The target is a DUF4178 domain-containing protein from Bacillaceae, possibly a single domain of it.

Target sequence: MKSDLNVIKTIKGTAMEGIYGKLLHIYNNKGELILHCSKPLIRFQTSHVNMDERFWLFEWEELETGENILVLNEQGVPDPLEYEVIDSLNENYLISASSYSTSHNIIKNVWGYGFSESNEEKLTSVVLELEDSFIHIEASPSIEIRITKEKPNIHCGLLVSS

Starting minibinder: MSVIRLSFVFDSSKELKKLLDQLKNLEDEFEVIASIEPVEDEDDDDDDDDDFTFYVSITIKPIN

All structures and binding effects here are model predictions, and experiments might show otherwise.

## Mutant 1

S7->P/F8->M alters the binder's first strand, where S7 rests against target Y20 and F8 against target L23. By the model, the mutant is less likely to bind than the starting design, which remains the running best. It has no reliable placement on the target. Proline lacks a backbone NH and may disrupt the strand, though the methionine could also be responsible.

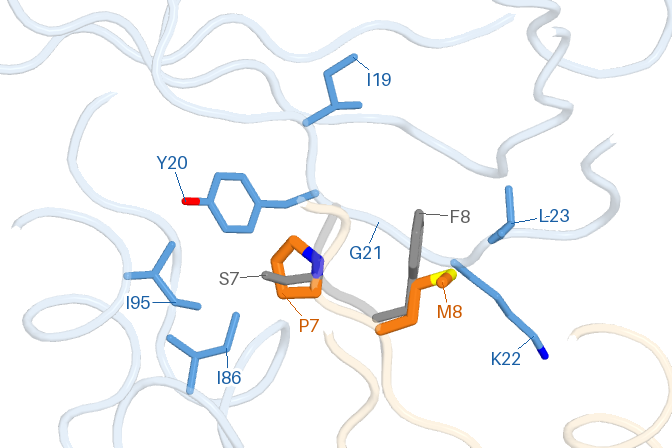
S7->P/F8->M is overlaid on the earlier pose near target Y20 and L23, with old side chains gray, new ones orange and target residues blue. Throughout, dashed lines are the polar contacts of just the one model drawn; the text counts only contacts that most of the models share.

## Mutant 2

F30->Q replaces a ring on the binder's second strand that lies against target N28, G31, E32 and L33. The model rates binding as less likely, and the mutation is dropped. The pose becomes uncertain, perhaps because a flexible, polar glutamine cannot cover this patch as the ring does in the starting arrangement.

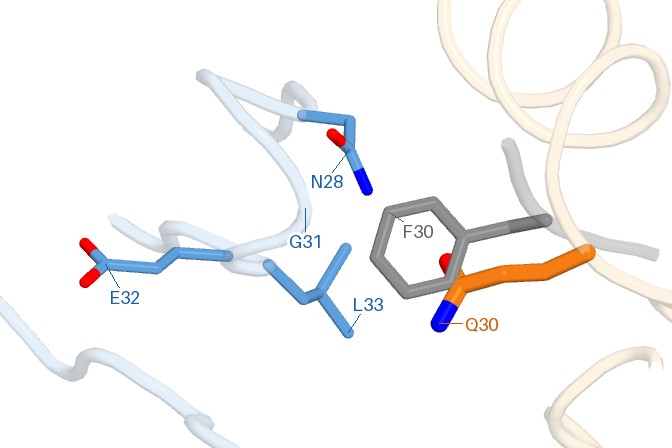
F30->Q is shown with target N28, G31, E32 and L33.

## Mutant 3

In S7->N/P62->F, the binder's serine contacts target Y20, while its third-strand proline has no consistent partner. This mutant is more likely to bind, by the model, and becomes the running best.

The pose shifts, and F62 settles against target I147, T148 and K149. Binder N7 keeps the Y20 contact and, along with R5, pairs backbones with target I19. Added hydrophobic burial and strand pairing are both plausible contributors.

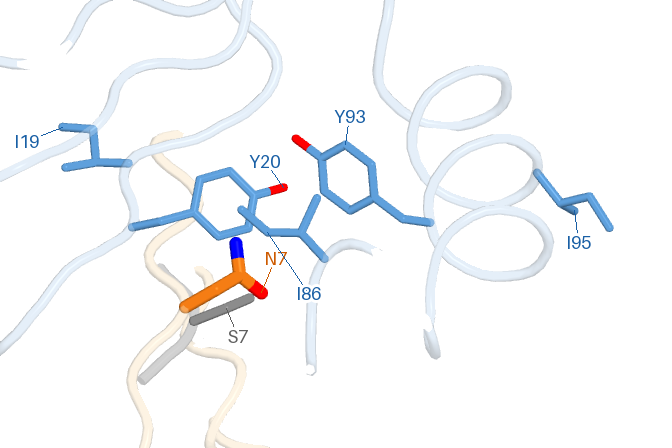
S7->N is shown near target I19 and Y20.

## Mutant 4

L26->M changes a binder helix residue nestled among target I26, Y27, N28 and L33. Binding becomes less likely in the model, so leucine stays. The mutant cannot be placed with confidence. Since methionine is also hydrophobic, the site probably favors leucine's compact, branched shape.

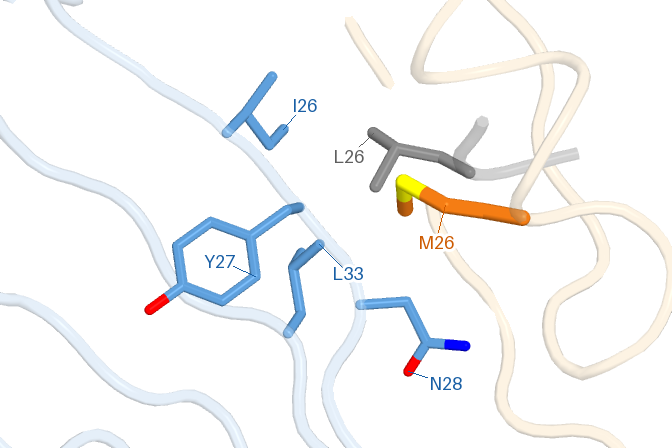
L26->M is shown among target I26, Y27, N28 and L33.

## Mutant 5

F8->Q/F30->A/F62->N removes three binder rings: F8 from target Y20, G21 and L23, F30 from the patch around target L33, and F62 from target I147 to K149. The mutant is about as likely to bind as the running best, by the model, and is not kept.

It adopts a different pose, with Q8 hydrogen-bonding to target S98 and the L23 backbone, while A30 and N62 make no lasting contact. The new arrangement may offset the lost rings, so it says little about their value in the previous pose.

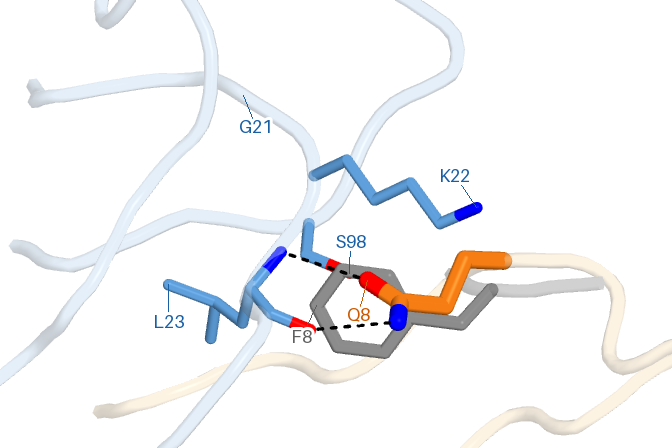
F8->Q is shown near target K22, L23 and S98, with the old binder overlaid on the new pose.

## Mutant 6

I4->H/L6->F/I36->V changes binder I4, which touches target I147, and L6, which touches target I19 and L35, both on the first strand. Binder I36 has no steady contact. The model finds this mutant more likely to bind, and all three mutations carry forward.

In a shifted pose, H4 lies against target Y100 and hydrogen-bonds to it and to T102. F6 fits among target I26, L33, L35, Y100 and I147, while V36 stays unengaged. The binder's backbone gives up target I19 and bonds to target T102 and S103 through V3. A larger ring in the hydrophobic cluster and a polar anchor beside it may together favor this alignment.

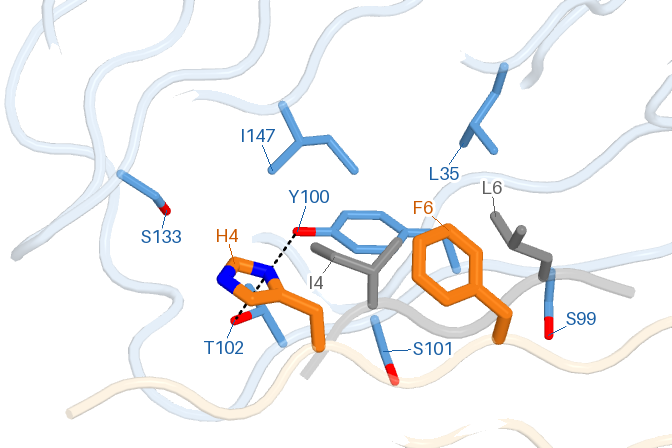
I4->H/L6->F is shown with target L35, Y100, T102 and I147.

## Mutant 7

V3->M/V9->K alters binder V3, whose backbone bonds to target T102 and S103, and V9, which only grazes target S96 to S98. The predicted likelihood of binding is essentially unchanged, and the running best stands. M3 keeps the backbone bonds and K9 remains peripheral, suggesting that neither side chain matters much here.

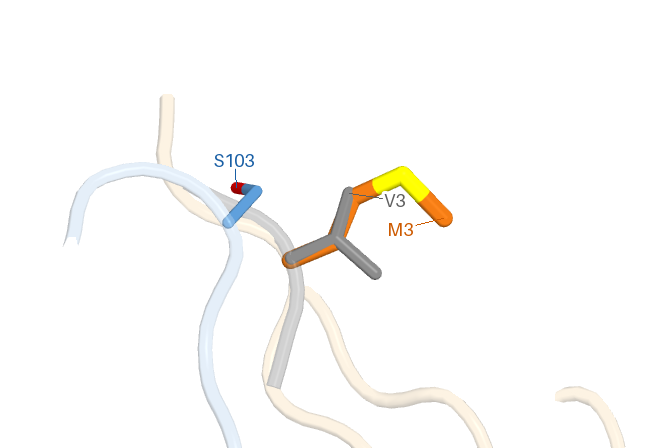
V3->M is shown beside target S103.

## Mutant 8

E29->D shortens a binder loop residue that hydrogen-bonds to target N28 and the G31 backbone. By the model, the mutant is more likely to bind, making it the running best.

D29 keeps the N28 bond and sits against both N28 and G31, although its bond to G31 is lost, as is one between binder N7 and target S99. The shorter side chain may fit this turn more snugly, with less flexibility to lose on binding.

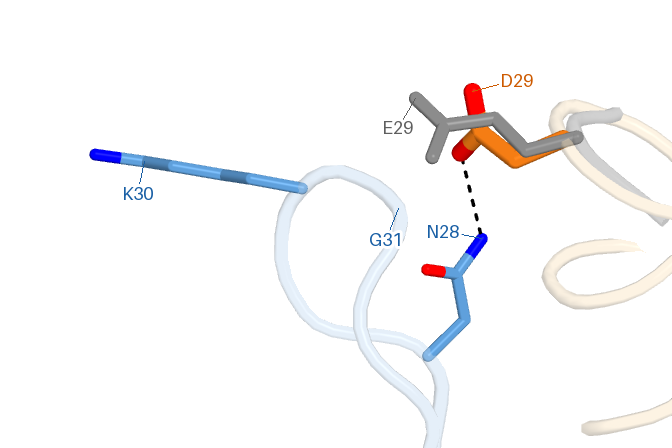
E29->D is shown with target N28, K30 and G31.

## Mutant 9

V3->I/V9->I/N25->G/I58->A involves three binder residues that bond through their backbones: V3 to target T102 and S103, V9 to target S98, and N25 to target N28. Binder I58 has no regular partner. The model considers binding more likely, and the whole set is kept.

I3 preserves its bonds, I9 leans on target A97, G25 only brushes target N28, and A58 remains unengaged. Binder Q22 gains contact with target H25 and I26. The helix may be better seated, but no single mutation can be credited.

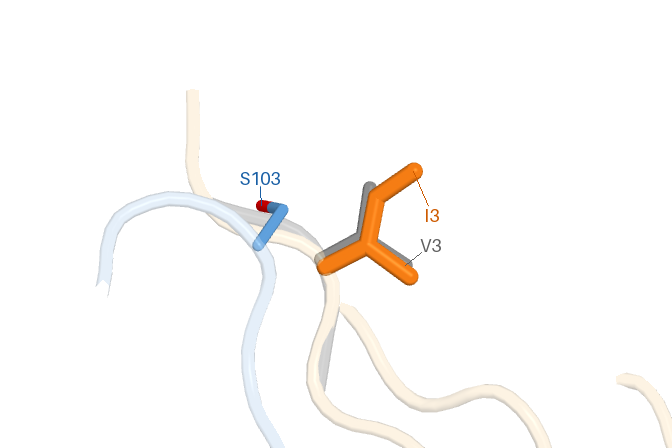
V3->I is shown beside target S103.

## Mutant 10

S2->P/Q22->R/F54->Y/S57->R replaces binder S2, hydrogen-bonded to target H104 and D132, and Q22, which lies along target H25 and I26 and bonds to the I26 backbone. Binder F54 and S57 make no steady contact. The mutant is less likely to bind, by the model, and is set aside.

P2 touches D132 without hydrogen bonding, and R22 bonds to H25 but leaves I26. R57 reaches target D87, while Y54 finds no partner. The lost bonds at positions 2 and 22 may outweigh the additions.

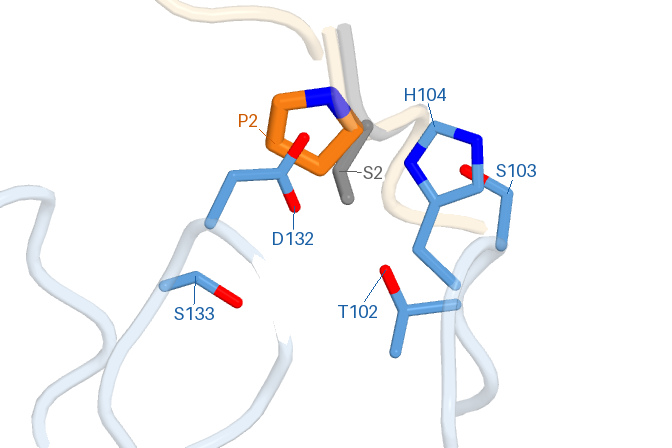
S2->P is shown near target H104 and D132.

## Mutant 11

N7->Q/Q22->Y/L23->F/F62->Y changes binder N7, backbone-paired with target S99, and F62, resting on target I147 to K149. In the binder's helix, Q22 contacts target H25 and I26, and L23 skims I26. The model makes this mutant far less likely to bind, and it is discarded.

Q7 retains the pairing, Y22 bonds to the target backbone from I26 to N28, and F23 has no stable contact. Y62 bonds to the target G31 and I147 backbones but no longer lies against I147 or T148. Binder L26 also loses target I26, and binder I60 loses target L33. The new hydrogen bonds apparently fail to make up for weaker hydrophobic packing.

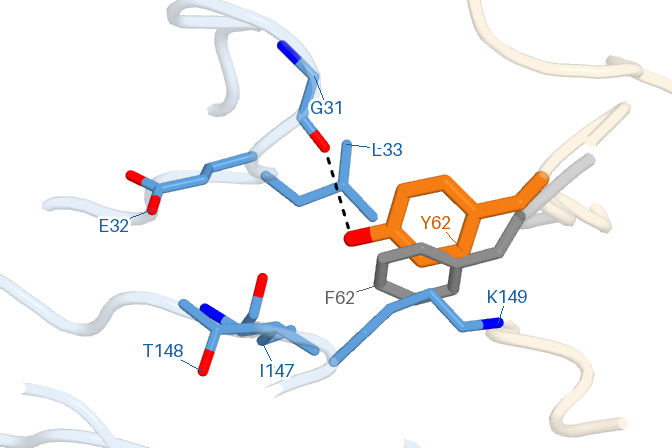
F62->Y is shown with target G31, I147, T148 and K149.

## Mutant 12

F6->W/F8->E/L26->A/F62->V alters four hydrophobic binder residues. F6 and L26 share target I26 and L33, F8 touches target L23, and F62 covers target I147 to K149. Predicted binding is far less likely, and the running best is retained. No dependable pose emerges. Crowding at 6, a charge at 8 and gaps at 26 and 62 could each contribute.

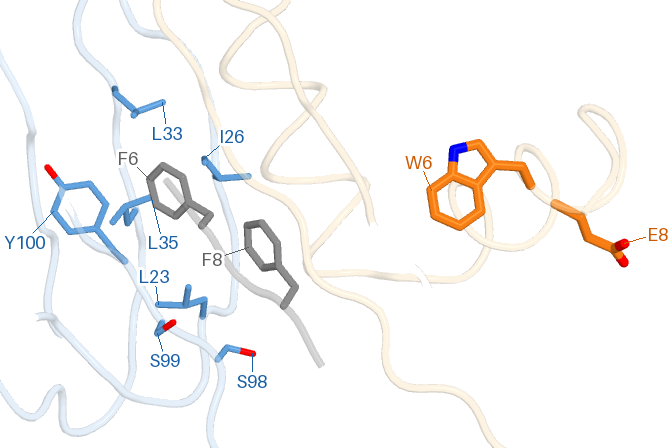
F6->W/F8->E is overlaid on the earlier pose near target L23, I26, L33, L35 and Y100.

## Mutant 13

H4->I restores the starting residue where the binder's histidine touches target Y100 and hydrogen-bonds to Y100 and T102. By the model, the mutant is far less likely to bind, so histidine stays.

The pose shifts, I4 turns to target I147, and binder I3 loses backbone bonds to target T102 and S103. This lone mutation suggests that histidine's polar ring holds the strand in alignment, which isoleucine cannot do through hydrophobic contact alone.

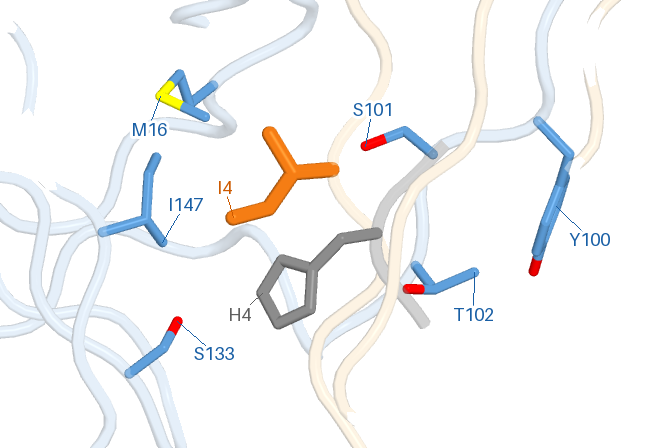
H4->I is shown with target Y100, T102 and I147.

## Mutant 14

M1->G/F10->R changes binder M1, in faint contact with target S103, H104 and D132, and first-strand F10, which has no steady partner. This mutant is more likely to bind, by the model, and takes over as the running best.

R10 lies along target L23 and hydrogen-bonds to the L24 backbone, while G1 stays marginal. Binder F8 moves from target L23 to I26, and Q22 gains target Y27. Arginine's long stem and polar tip plausibly suit this site, though its effect is not isolated.

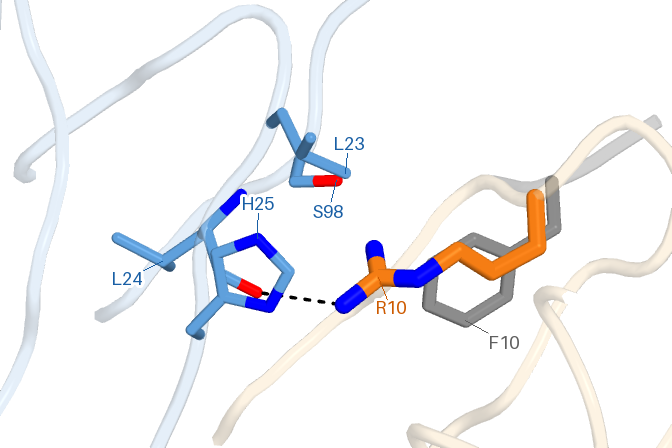
F10->R is shown with target L23 and L24.

## Mutant 15

F8->M/F30->Y/F62->Y replaces the binder rings that contact target L24 and I26 (F8), N28 and G31 to L33 (F30), and I147 to K149 (F62). The model judges binding less likely, and the phenylalanines remain.

M8 moves to target S98. Y30 bonds to the target G31 backbone but loses N28 and E32, and Y62 again leaves target I147 and T148. Reduced packing is the likely cost, perhaps because the hydroxyls draw the rings toward polar partners.

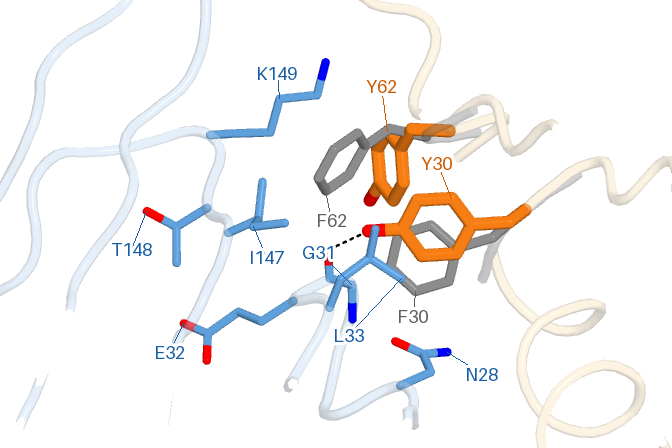
F30->Y/F62->Y is shown with target G31, L33, I147 and K149.

## Mutant 16

S2->P/H4->I/R10->V/L16->F replaces binder residues hydrogen-bonded to target D132 (S2), Y100 (H4) and L24 (R10), along with L16, an unengaged helix residue. The mutant is far less likely to bind in the model and is not carried forward.

The pose shifts and all these bonds disappear, as do those from binder I3 to target T102 and S103. P2 touches target D132 and S133, I4 returns to target I147, and V10 and F16 have no partners. Given mutant 13, losing the histidine could explain much of the decline.

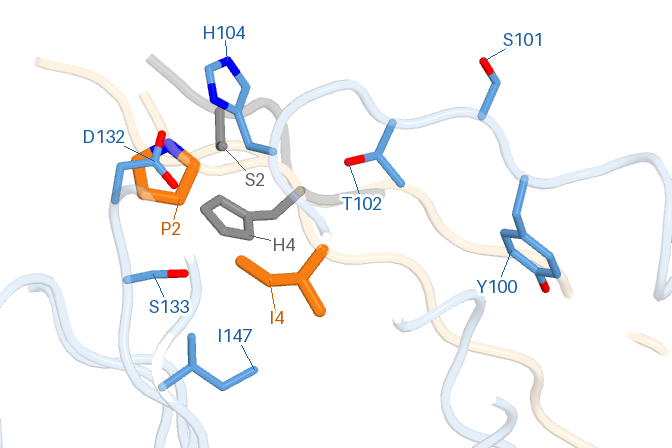
S2->P/H4->I is shown with target Y100, T102, D132 and I147.

## Mutant 17

Q22->N/N64->P shortens binder Q22, which spans target H25 to Y27, and replaces terminal N64, hydrogen-bonded to target K149. By the model, binding is about equally likely, so the running best is unchanged. N22 loses H25 but keeps the Y27 contact and the I26 backbone bond, while P64 makes no steady contact. The H25 and K149 bonds therefore appear dispensable.

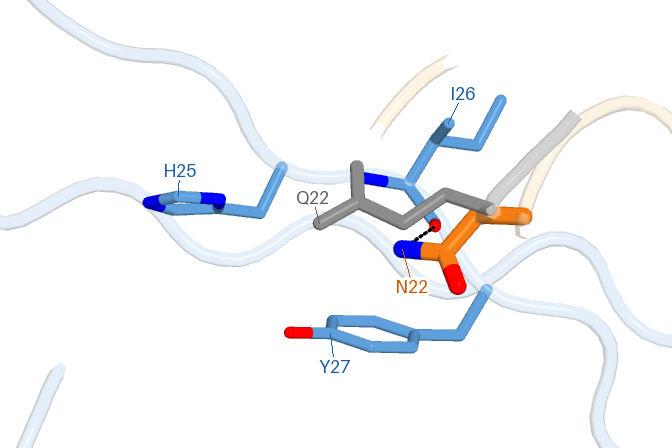
Q22->N is shown with target H25, I26 and Y27.

## The resulting design

Mutant 14 is the best overall. It has a confidently predicted interface and is, by the model, far more likely to bind than the starting design.

Final sequence: GSIHRFNFIRDSSKELKKLLDQLKGLEDDFEVIASVEPVEDEDDDDDDDDDFTFYVSATIKFIN

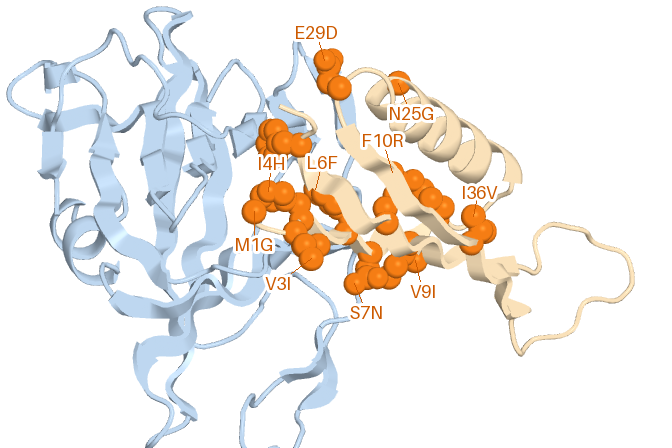
The final complex shows the target in pale blue and the binder in pale orange, with side chains that differ from the start as orange spheres.

## What the target wants

The predictions favor a binder whose first strand and preceding loop pair with the target backbone at S99, S101 and S103. Histidine at binder position 4, against target Y100, has the clearest support. Positions 3 and 7 work mainly through their backbones, and position 3 tolerates several hydrophobic side chains. Serine at 2, bonded to target D132, and arginine at 10, reaching target L23 and L24, secure the two ends.

The favored hydrophobic contacts center on target I26 and L33, covered by binder F6, F8, L26, F30 and I60, with binder F62 over target I147 to K149. At the rim, the model prefers a short aspartate at binder 29 beside target N28, and accepts either glutamine or asparagine at binder 22 for bonding to the target I26 backbone.

In this pose, the predictions argue against isoleucine at binder 4 and methionine at 26, and glutamine at 30 fares poorly in the starting design. With less certainty, because they come from combined mutations, they also disfavor proline at 2 or 7, tyrosine at 30 or 62, and bulky residues at 22. Extra hydrogen bonds do not appear to pay when they displace hydrophobic packing.